Antibody Fv variants against a DinB family protein from Bacteroidota

Target sequence: MKRLLLFLATGIVLSVNAVAQQPVNWTESDRAHLLAELTRSRDELTRETKGLSEKQWNFRDSSQSWSINQVIEHLSIWELLFQREISQALVGGPQPALQQKQQPDSVKLRFLLEEQPHITTEYTKPFTFSMPMGINTGENNTQWFLKMRNESLSYLLTTGEDLRAYYLKEGRGSIHQIYISIYGHTDRHLRQIRKIKANLQYPK

Starting Fv: VH: QVQLQESGPGLVKPSETLSLTCTVSGFSMSDYLLHWVRQAPGKGLEWLGVISGSGVTFYNTPFTSRLTISVDTSKNQFSLKLSSVTAADTAVYYCARFGSDMTFHWGQGTLVTVSS VL: EIVLTQSPDFQSVTPKEKVTITCRASQSVKAHLHWYQQKPDQSPKLLIKHAKTLQSGIPSRFSGSGSGTDFTLTINSLEAEDAATYYCQQVLGGPFTFGQGTKLEIK

Co-folded model of the target and the binder:
Amino acid sequence: MKRLLLFLATGIVLSVNAVAQQPVNWTESDRAHLLAELTRSRDELTRETKGLSEKQWNFRDSSQSWSINQVIEHLSIWELLFQREISQALVGGPQPALQQKQQPDSVKLRFLLEEQPHITTEYTKPFTFSMPMGINTGENNTQWFLKMRNESLSYLLTTGEDLRAYYLKEGRGSIHQIYISIYGHTDRHLRQIRKIKANLQYPK
Amino acid sequence: QVQLQESGPGLVKPSETLSLTCTVSGFSMSDYLLHWVRQAPGKGLEWLGVISGSGVTFYNTPFTSRLTISVDTSKNQFSLKLSSVTAADTAVYYCARFGSDMTFHWGQGTLVTVSS
Amino acid sequence: EIVLTQSPDFQSVTPKEKVTITCRASQSVKAHLHWYQQKPDQSPKLLIKHAKTLQSGIPSRFSGSGSGTDFTLTINSLEAEDAATYYCQQVLGGPFTFGQGTKLEIK
Repeated sequence: MKRLLLFLATGIVLSVNAVAQQPVNWTESDRAHLLAELTRSRDELTRETKGLSEKQWNFRDSSQSWSINQVIEHLSIWELLFQREISQALVGGPQPALQQKQQPDSVKLRFLLEEQPHITTEYTKPFTFSMPMGINTGENNTQWFLKMRNESLSYLLTTGEDLRAYYLKEGRGSIHQIYISIYGHTDRHLRQIRKIKANLQYPK
Repeated sequence: QVQLQESGPGLVKPSETLSLTCTVSGFSMSDYLLHWVRQAPGKGLEWLGVISGSGVTFYNTPFTSRLTISVDTSKNQFSLKLSSVTAADTAVYYCARFGSDMTFHWGQGTLVTVSS
Repeated sequence: EIVLTQSPDFQSVTPKEKVTITCRASQSVKAHLHWYQQKPDQSPKLLIKHAKTLQSGIPSRFSGSGSGTDFTLTINSLEAEDAATYYCQQVLGGPFTFGQGTKLEIK
């Protein structure tokens, strides 16, 4: 009975066949997945920002668009905000009722992938203080991003906590799903950076 | 079945680099963490560090300047290098997999002696 | 770093007696503590996981108790094959640490 929910979304059939299989508790496969994705998104961001000139860092394709430097500043602020959410969820202790009814990871990731470049979702709420101010160099903003990301990776390597048991609040998802938001947010802005570089007027 | 086997030279000269390999089978390295632990003769267990299948590492504080752990998933291998060794680094070296229930599956261990 | 201190360091014990080994953590590790047995020239062998759960294949004379900072491994009716060194390990967070060990000998 539970086995047959697949009739619908064909491509999703494979995902959903693991479907009904998403574990209630956090697994080593979950840990390995987060470590891999956070490492990949970090390394891609580093590769996109390596060796940029001042003109390349600060190029804007319109007055309504961000430069690469502004994108990295925004990403760095959100790394800190995500870490704060995770810390607050841990302080609140396990929430079995929310754990029992957690939404699938694929639902959380899908919303991040479907967003327009300059529009955020409830996963990565835009706050006024997360808007880039341009107060630091691209190199320094990148170093700050790396510091925060490496702290998240170190925590994930060594935590013994069940990261599917902790919630900041009902609609936010588990800590595991907050980590999905972290790399999903980075990936959205990686697409933005690549679009900036593809502009014909982007400095060589 | 899960298997881990340490290999490498059993004798290393002082000031040189200790280099070991852990060959694994029976599981996907991309899904699990690999740890290195050592035990000096007649002494207790000392945790050295951890690596993920994606290459992310965390080293115990005393070893951060001398220890390198690496992974090669295509060969089902993890490696340990400990530079500038002294007689104090003489130990049995174990690799271990951190399991889904947060417990270790240990290798057999290999003795490395640091001596001139 | 979370320091684990075992007690006693060494104990010589008569067969059939009850043995209690303690492990005290410098800060709470919740239930994320394991117990190992190690015999000469062998890898550590898991006895008790998560403070209290007996590992499959381990004799029922072994039991674990405790949470937070204070943990106990108990061997009821010690047998000659139980002569070994015993270690506690915390896995709440890194660096993962071990107790210094408790060596048991049979008189």

All structures and binding effects described here were computed rather than measured, and they may be mistaken.

1. The first mutant combined H:p.Tyr32Trp and H:p.Ser52Arg (H: and L: mark the Fv's heavy and light chains, target residues have no prefix, and each chain is numbered sequentially). H:Tyr32 rested against target Glu28, while H:Ser52 grazed Leu35 and Leu157. Versus the parent, meaning the best design so far, the pair was predicted to bind far worse. No reliable binding pose emerged. Either larger side chain may have crowded the target's helices, but their effects could not be separated. Neither was kept.

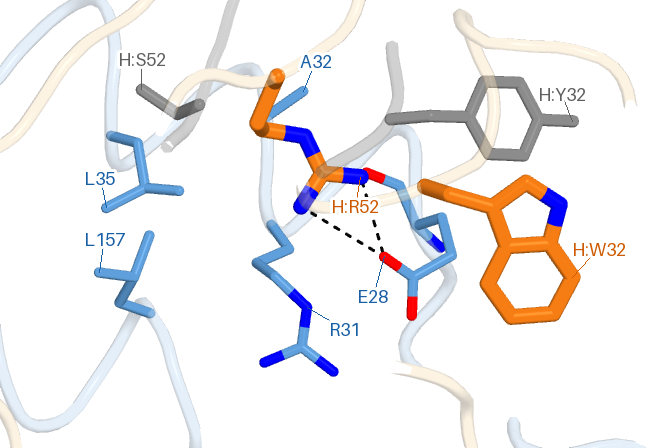
H:p.Tyr32Trp and H:p.Ser52Arg, with old side chains in gray, new ones in orange, and target Glu28, Arg31, Ala32, Leu35 and Leu157 in blue. The close-ups each come from a single predicted structure, whose polar contacts are dashed; the discussion ignores those that don't recur across predictions.

2. L:p.Leu92His changed a CDR-L3 residue whose backbone hydrogen-bonded to that of target Gly160. With this replacement made, binding was expected to be comparable. Histidine kept the same bond, which probably explained the tolerance, since a main-chain contact can survive a change of side chain. The parent was retained.

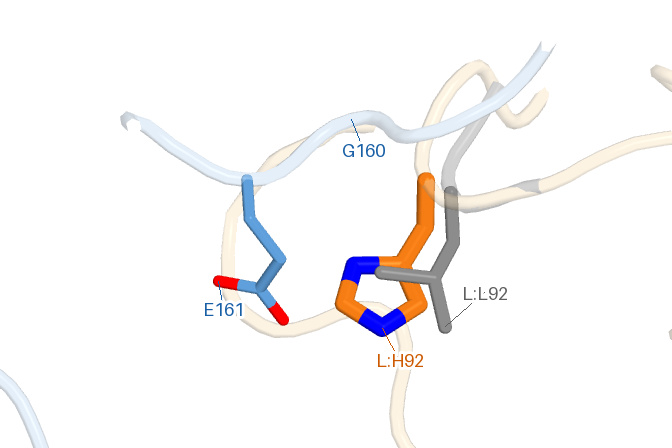
L:p.Leu92His beside target Gly160 and Glu161.

3. H:p.Ser54Trp in CDR-H2 was paired with L:p.Gly93Asn in CDR-L3. The serine sat against target Ala36, and the glycine lightly touched Thr158. Per the model, the pair probably impaired recognition severely. The Fv could not be placed with confidence. Tryptophan may have been too bulky, or asparagine may have disturbed a turn suited to glycine. Both were dropped.

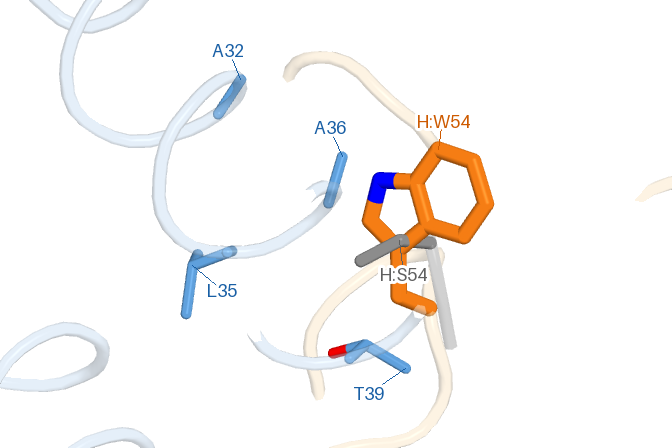
H:p.Ser54Trp with target Ala32, Leu35, Ala36 and Thr39.

4. This mutant carried H:p.Val56Leu and L:p.Gly94Pro. H:Val56 in CDR-H2 lay against target Thr39 and Leu157, while L:Gly94 in CDR-L3 just reached Thr158. Against the parent, predicted binding was much worse, with no dependable pose. Leucine's longer reach or proline's restricted backbone could have spoiled the fit, and neither was carried forward.

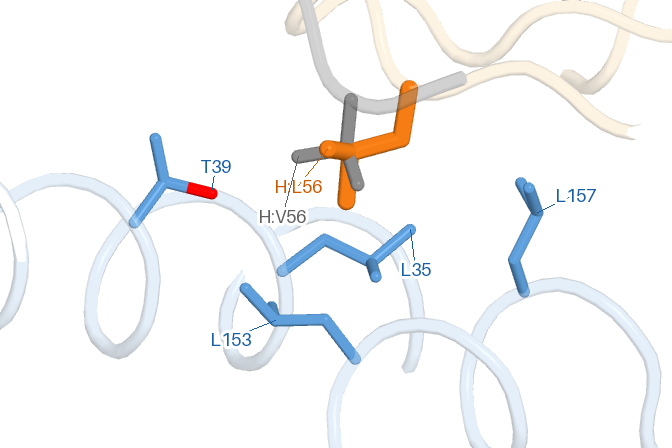
H:p.Val56Leu among target Leu35, Thr39, Leu153 and Leu157.

5. L:p.Lys30Tyr replaced a CDR-L1 lysine that leaned on target Glu161 and formed a salt bridge with it. Once this change was made, binding was expected to be far poorer. There was no trustworthy pose to inspect, but neutral tyrosine cannot form a salt bridge, so loss of the charge pair was the likely cause. Lysine stayed.

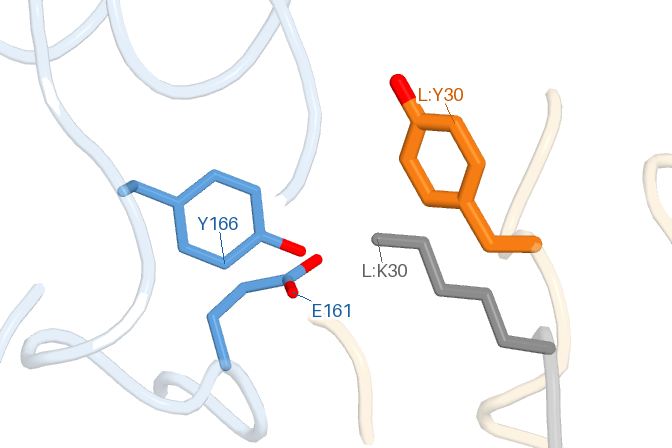
L:p.Lys30Tyr near target Glu161 and Tyr166.

6. H:p.Ser54Gly removed the small side chain that met target Ala36. According to the model, this probably damaged recognition badly, and no convincing complex was obtained. Glycine may have given up a close fit against the helix or made CDR-H2 too flexible. Smallness alone did not seem sufficient here, and serine was retained.

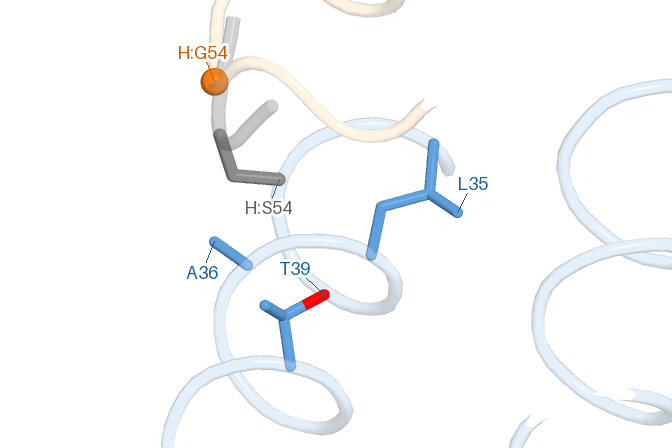
H:p.Ser54Gly with target Leu35, Ala36 and Thr39.

7. H:p.Val56Ile came with H:p.Ser100Tyr. The valine contacted target Thr39 and Leu157, and the CDR-H3 serine brushed Glu28. Relative to the parent, the mutant was predicted to bind far worse, and its pose was uncertain. Both mutants that enlarged H:Val56 had now fared badly, suggesting limited room, but each included a second replacement, here a bulky tyrosine. The parent stood.

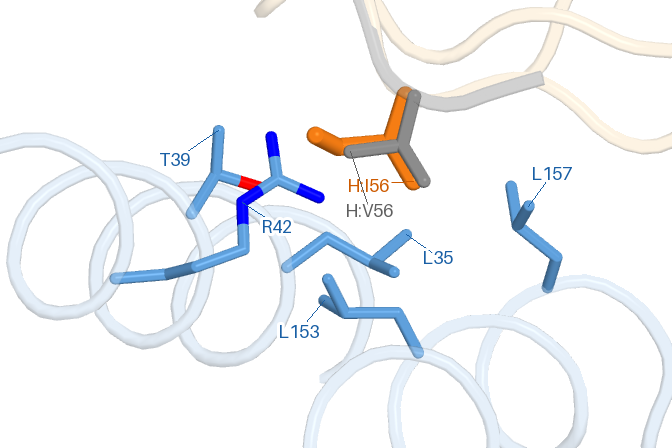
H:p.Val56Ile laid onto the parent's pose, with target Leu35, Thr39, Arg42, Leu153 and Leu157.

8. H:p.Phe98Arg altered a CDR-H3 residue in only marginal contact with target Glu28 and Arg31. With arginine in place, binding was expected to be far better. The new side chain hydrogen-bonded to the backbone of Leu157, although it lay near the like-charged Arg31, and H:Tyr32 lost its contact with Glu28. In this parent, an added anchor from a long hydrogen-bond donor apparently outweighed those costs. The mutant became the parent.

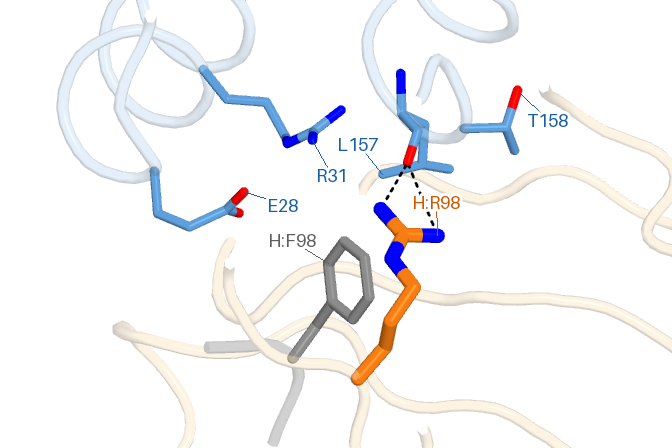
H:p.Phe98Arg with target Glu28, Arg31, Leu157 and Thr158.

9. L:p.Leu92Ile replaced a leucine that now touched target Glu161 as well as bonding through its backbone to Gly160. Per the model, recognition was probably left intact. Isoleucine lost the Glu161 contact but preserved the hydrogen bond, again suggesting that the main chain mattered most at this position. The replacement was not adopted.

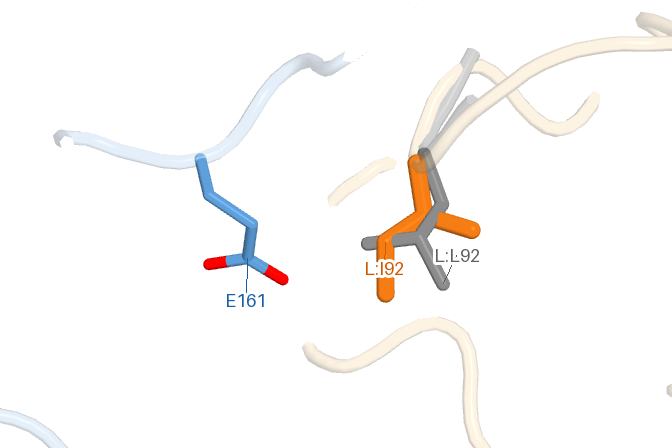
L:p.Leu92Ile beside target Glu161.

10. L:p.Lys30Arg was combined with L:p.Phe96Arg. The lysine made a salt bridge to target Glu161 and a hydrogen bond to Tyr166, and the CDR-L3 phenylalanine rested on Thr158. Versus the parent, the pair was predicted to bind about equally well. L:Arg30 kept both interactions, consistent with a need for positive charge there. L:Arg96 still touched Thr158 and added a hydrogen bond to its backbone, while H:Tyr32 regained Glu28 and H:Phe58 reached Leu157. The contacts did not explain why these additions brought no gain. The parent was unchanged.

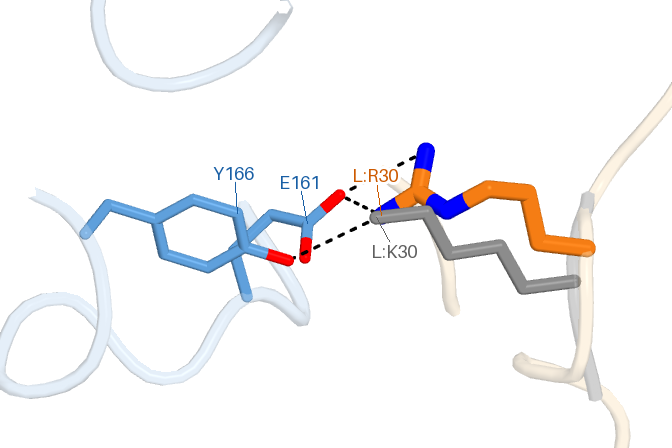
L:p.Lys30Arg near target Glu161 and Tyr166.

11. H:p.Ser100Asp changed a CDR-H3 serine that by now lay against target Glu28. With this replacement made, binding was expected to improve. Aspartate contacted Thr27 and hydrogen-bonded to the backbone of Glu28. Elsewhere, H:Tyr32 met Glu28 and H:Leu33 met Leu35. Glu28 sat at the start of a helix, where exposed backbone amides often welcome a carboxylate, and this may have explained the gain. The mutant became the parent.

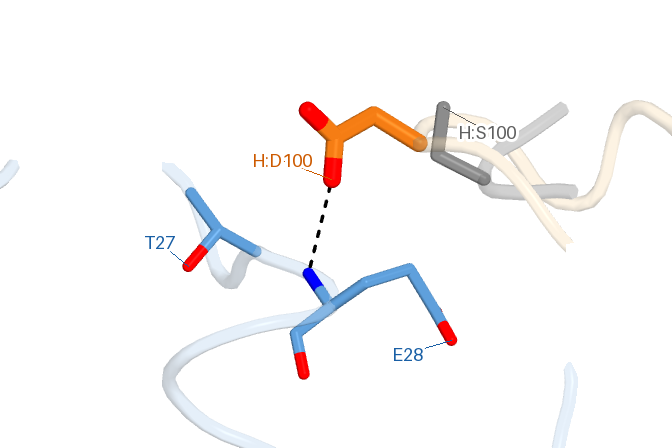
H:p.Ser100Asp with target Thr27 and Glu28.

12. L:p.His32Ser shortened a CDR-L1 residue that hydrogen-bonded to target Glu161. The model indicated that recognition was probably preserved. Serine lost that bond and only skimmed Gly160. The bond therefore seemed dispensable, perhaps because L:Lys30 still engaged the same glutamate. Histidine remained in the parent.

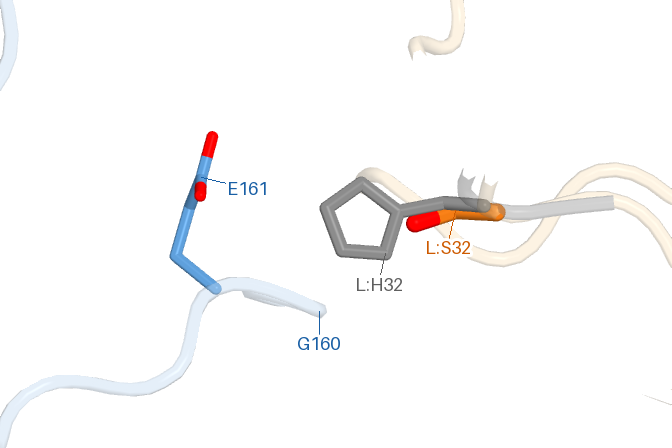
L:p.His32Ser beside target Gly160 and Glu161.

13. H:p.Arg98Phe restored the starting residue. The arginine had been touching target Glu28, lying near Arg31 and bonding to the Leu157 backbone. Compared with the parent, the reversion was predicted to bind about as well. Phenylalanine kept the Glu28 contact while shedding both the hydrogen bond and the like-charge pairing. H:Asp100 shifted its packing from Thr27 to Glu28, L:Gly94 gained a backbone bond with Thr158, and H:Leu33 lost Leu35. Arginine's earlier advantage thus appeared to depend on context, possibly because H:Asp100 now anchored the loop. The parent kept H:Arg98.

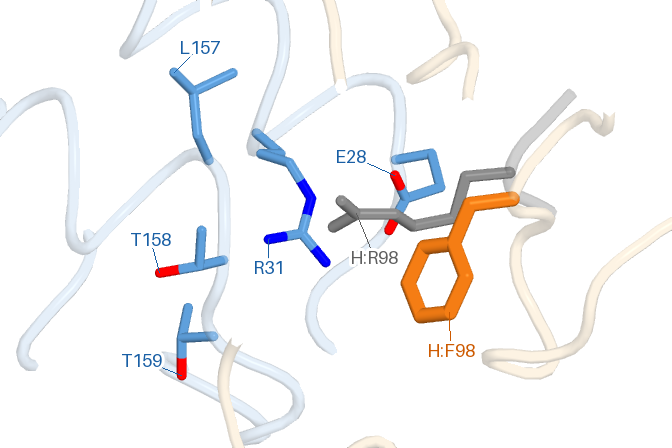
H:p.Arg98Phe with target Glu28, Arg31, Leu157, Thr158 and Thr159.

14. H:p.Leu33Ser was paired with L:p.Phe96Tyr. The CDR-H1 leucine contacted target Arg31, Leu35 and Leu157, and the phenylalanine lay on Thr158. With both changes made, binding was expected to be better. Tyrosine kept the Thr158 contact and hydrogen-bonded to its backbone, while serine only grazed Glu28, Leu35 and Leu157. H:Val56 exchanged Thr39 for Leu35, and H:Arg98 settled against Arg31. The tyrosine hydroxyl may have helped, or the smaller serine may have let its neighbours fit more closely. Neither could be credited alone, especially as L:Arg96 had made a similar bond in a mutant with no gain. Both were carried forward.

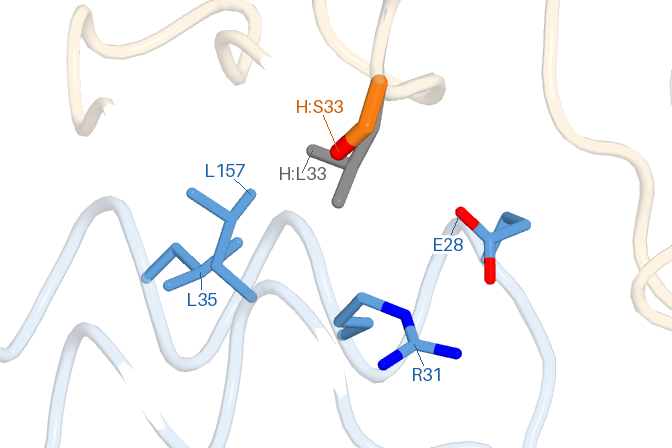
H:p.Leu33Ser among target Glu28, Arg31, Leu35 and Leu157.

15. H:p.Ser30Asn changed a CDR-H1 residue that scarcely reached target Ala32. Per the model, it probably left recognition much as it was. Asparagine made the same faint contact, suggesting that the position was too peripheral for this change to matter. It was not adopted.

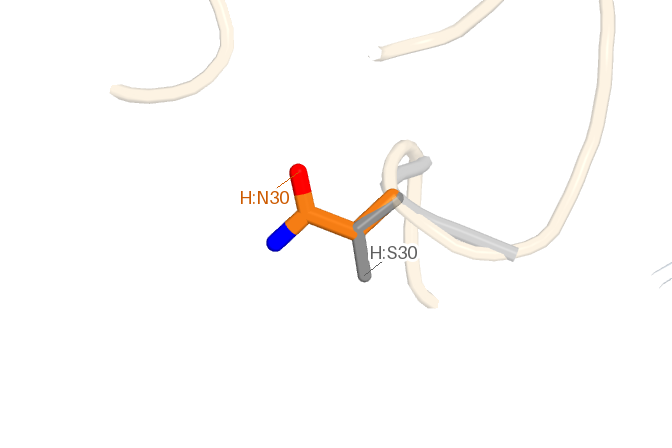
H:p.Ser30Asn, with no target residue close enough to be drawn.

The best design overall was mutant 14, which carried H:p.Leu33Ser, H:p.Phe98Arg, H:p.Ser100Asp and L:p.Phe96Tyr. It was predicted to bind far better than the starting Fv, and its interface was modelled with confidence.

Final Fv: VH: QVQLQESGPGLVKPSETLSLTCTVSGFSMSDYSLHWVRQAPGKGLEWLGVISGSGVTFYNTPFTSRLTISVDTSKNQFSLKLSSVTAADTAVYYCARRGDDMTFHWGQGTLVTVSS VL: EIVLTQSPDFQSVTPKEKVTITCRASQSVKAHLHWYQQKPDQSPKLLIKHAKTLQSGIPSRFSGSGSGTDFTLTINSLEAEDAATYYCQQVLGGPYTFGQGTKLEIK

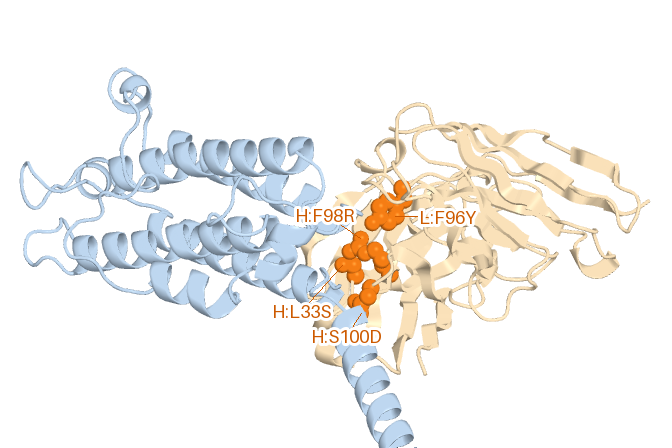
The whole final complex, with the target in pale blue, the Fv in pale orange and the side chains that differ from the start as orange spheres.

On the target's helices, the predictions favored keeping CDR-H2 as it was: H:Ser54 against Ala36, nonpolar H:Val50 and H:Val56 on the patch formed by Leu35, Leu153 and Leu157, and H:Phe58 on Ser154 and Thr158. In CDR-H3 they favored side chains able to bond to the target's backbone, namely H:Asp100 at Glu28 and H:Arg98 at Leu157, although phenylalanine matched the arginine once the aspartate was present. H:Tyr32 covered Glu28 and H:Met102 covered Gly160, but the methionine, like H:Val50 and H:Phe58, was never varied.

Around the target's Gly160 loop, the predictions favored a positive side chain at L:30 facing Glu161, and a CDR-L3 backbone placed to bond with Thr158 and Gly160. L:Tyr96 and the small H:Ser33 were favored as a pair, while L:32, L:92 and H:30 tolerated the replacements tried. The clearest changes to avoid were tyrosine in place of the charge at L:30 and glycine at H:54. Larger residues at H:32, H:52, H:54 and H:56, tyrosine at H:100, and loss of L:Gly93 or L:Gly94 were also disfavored, though only in pairs that left the responsible replacement unknown.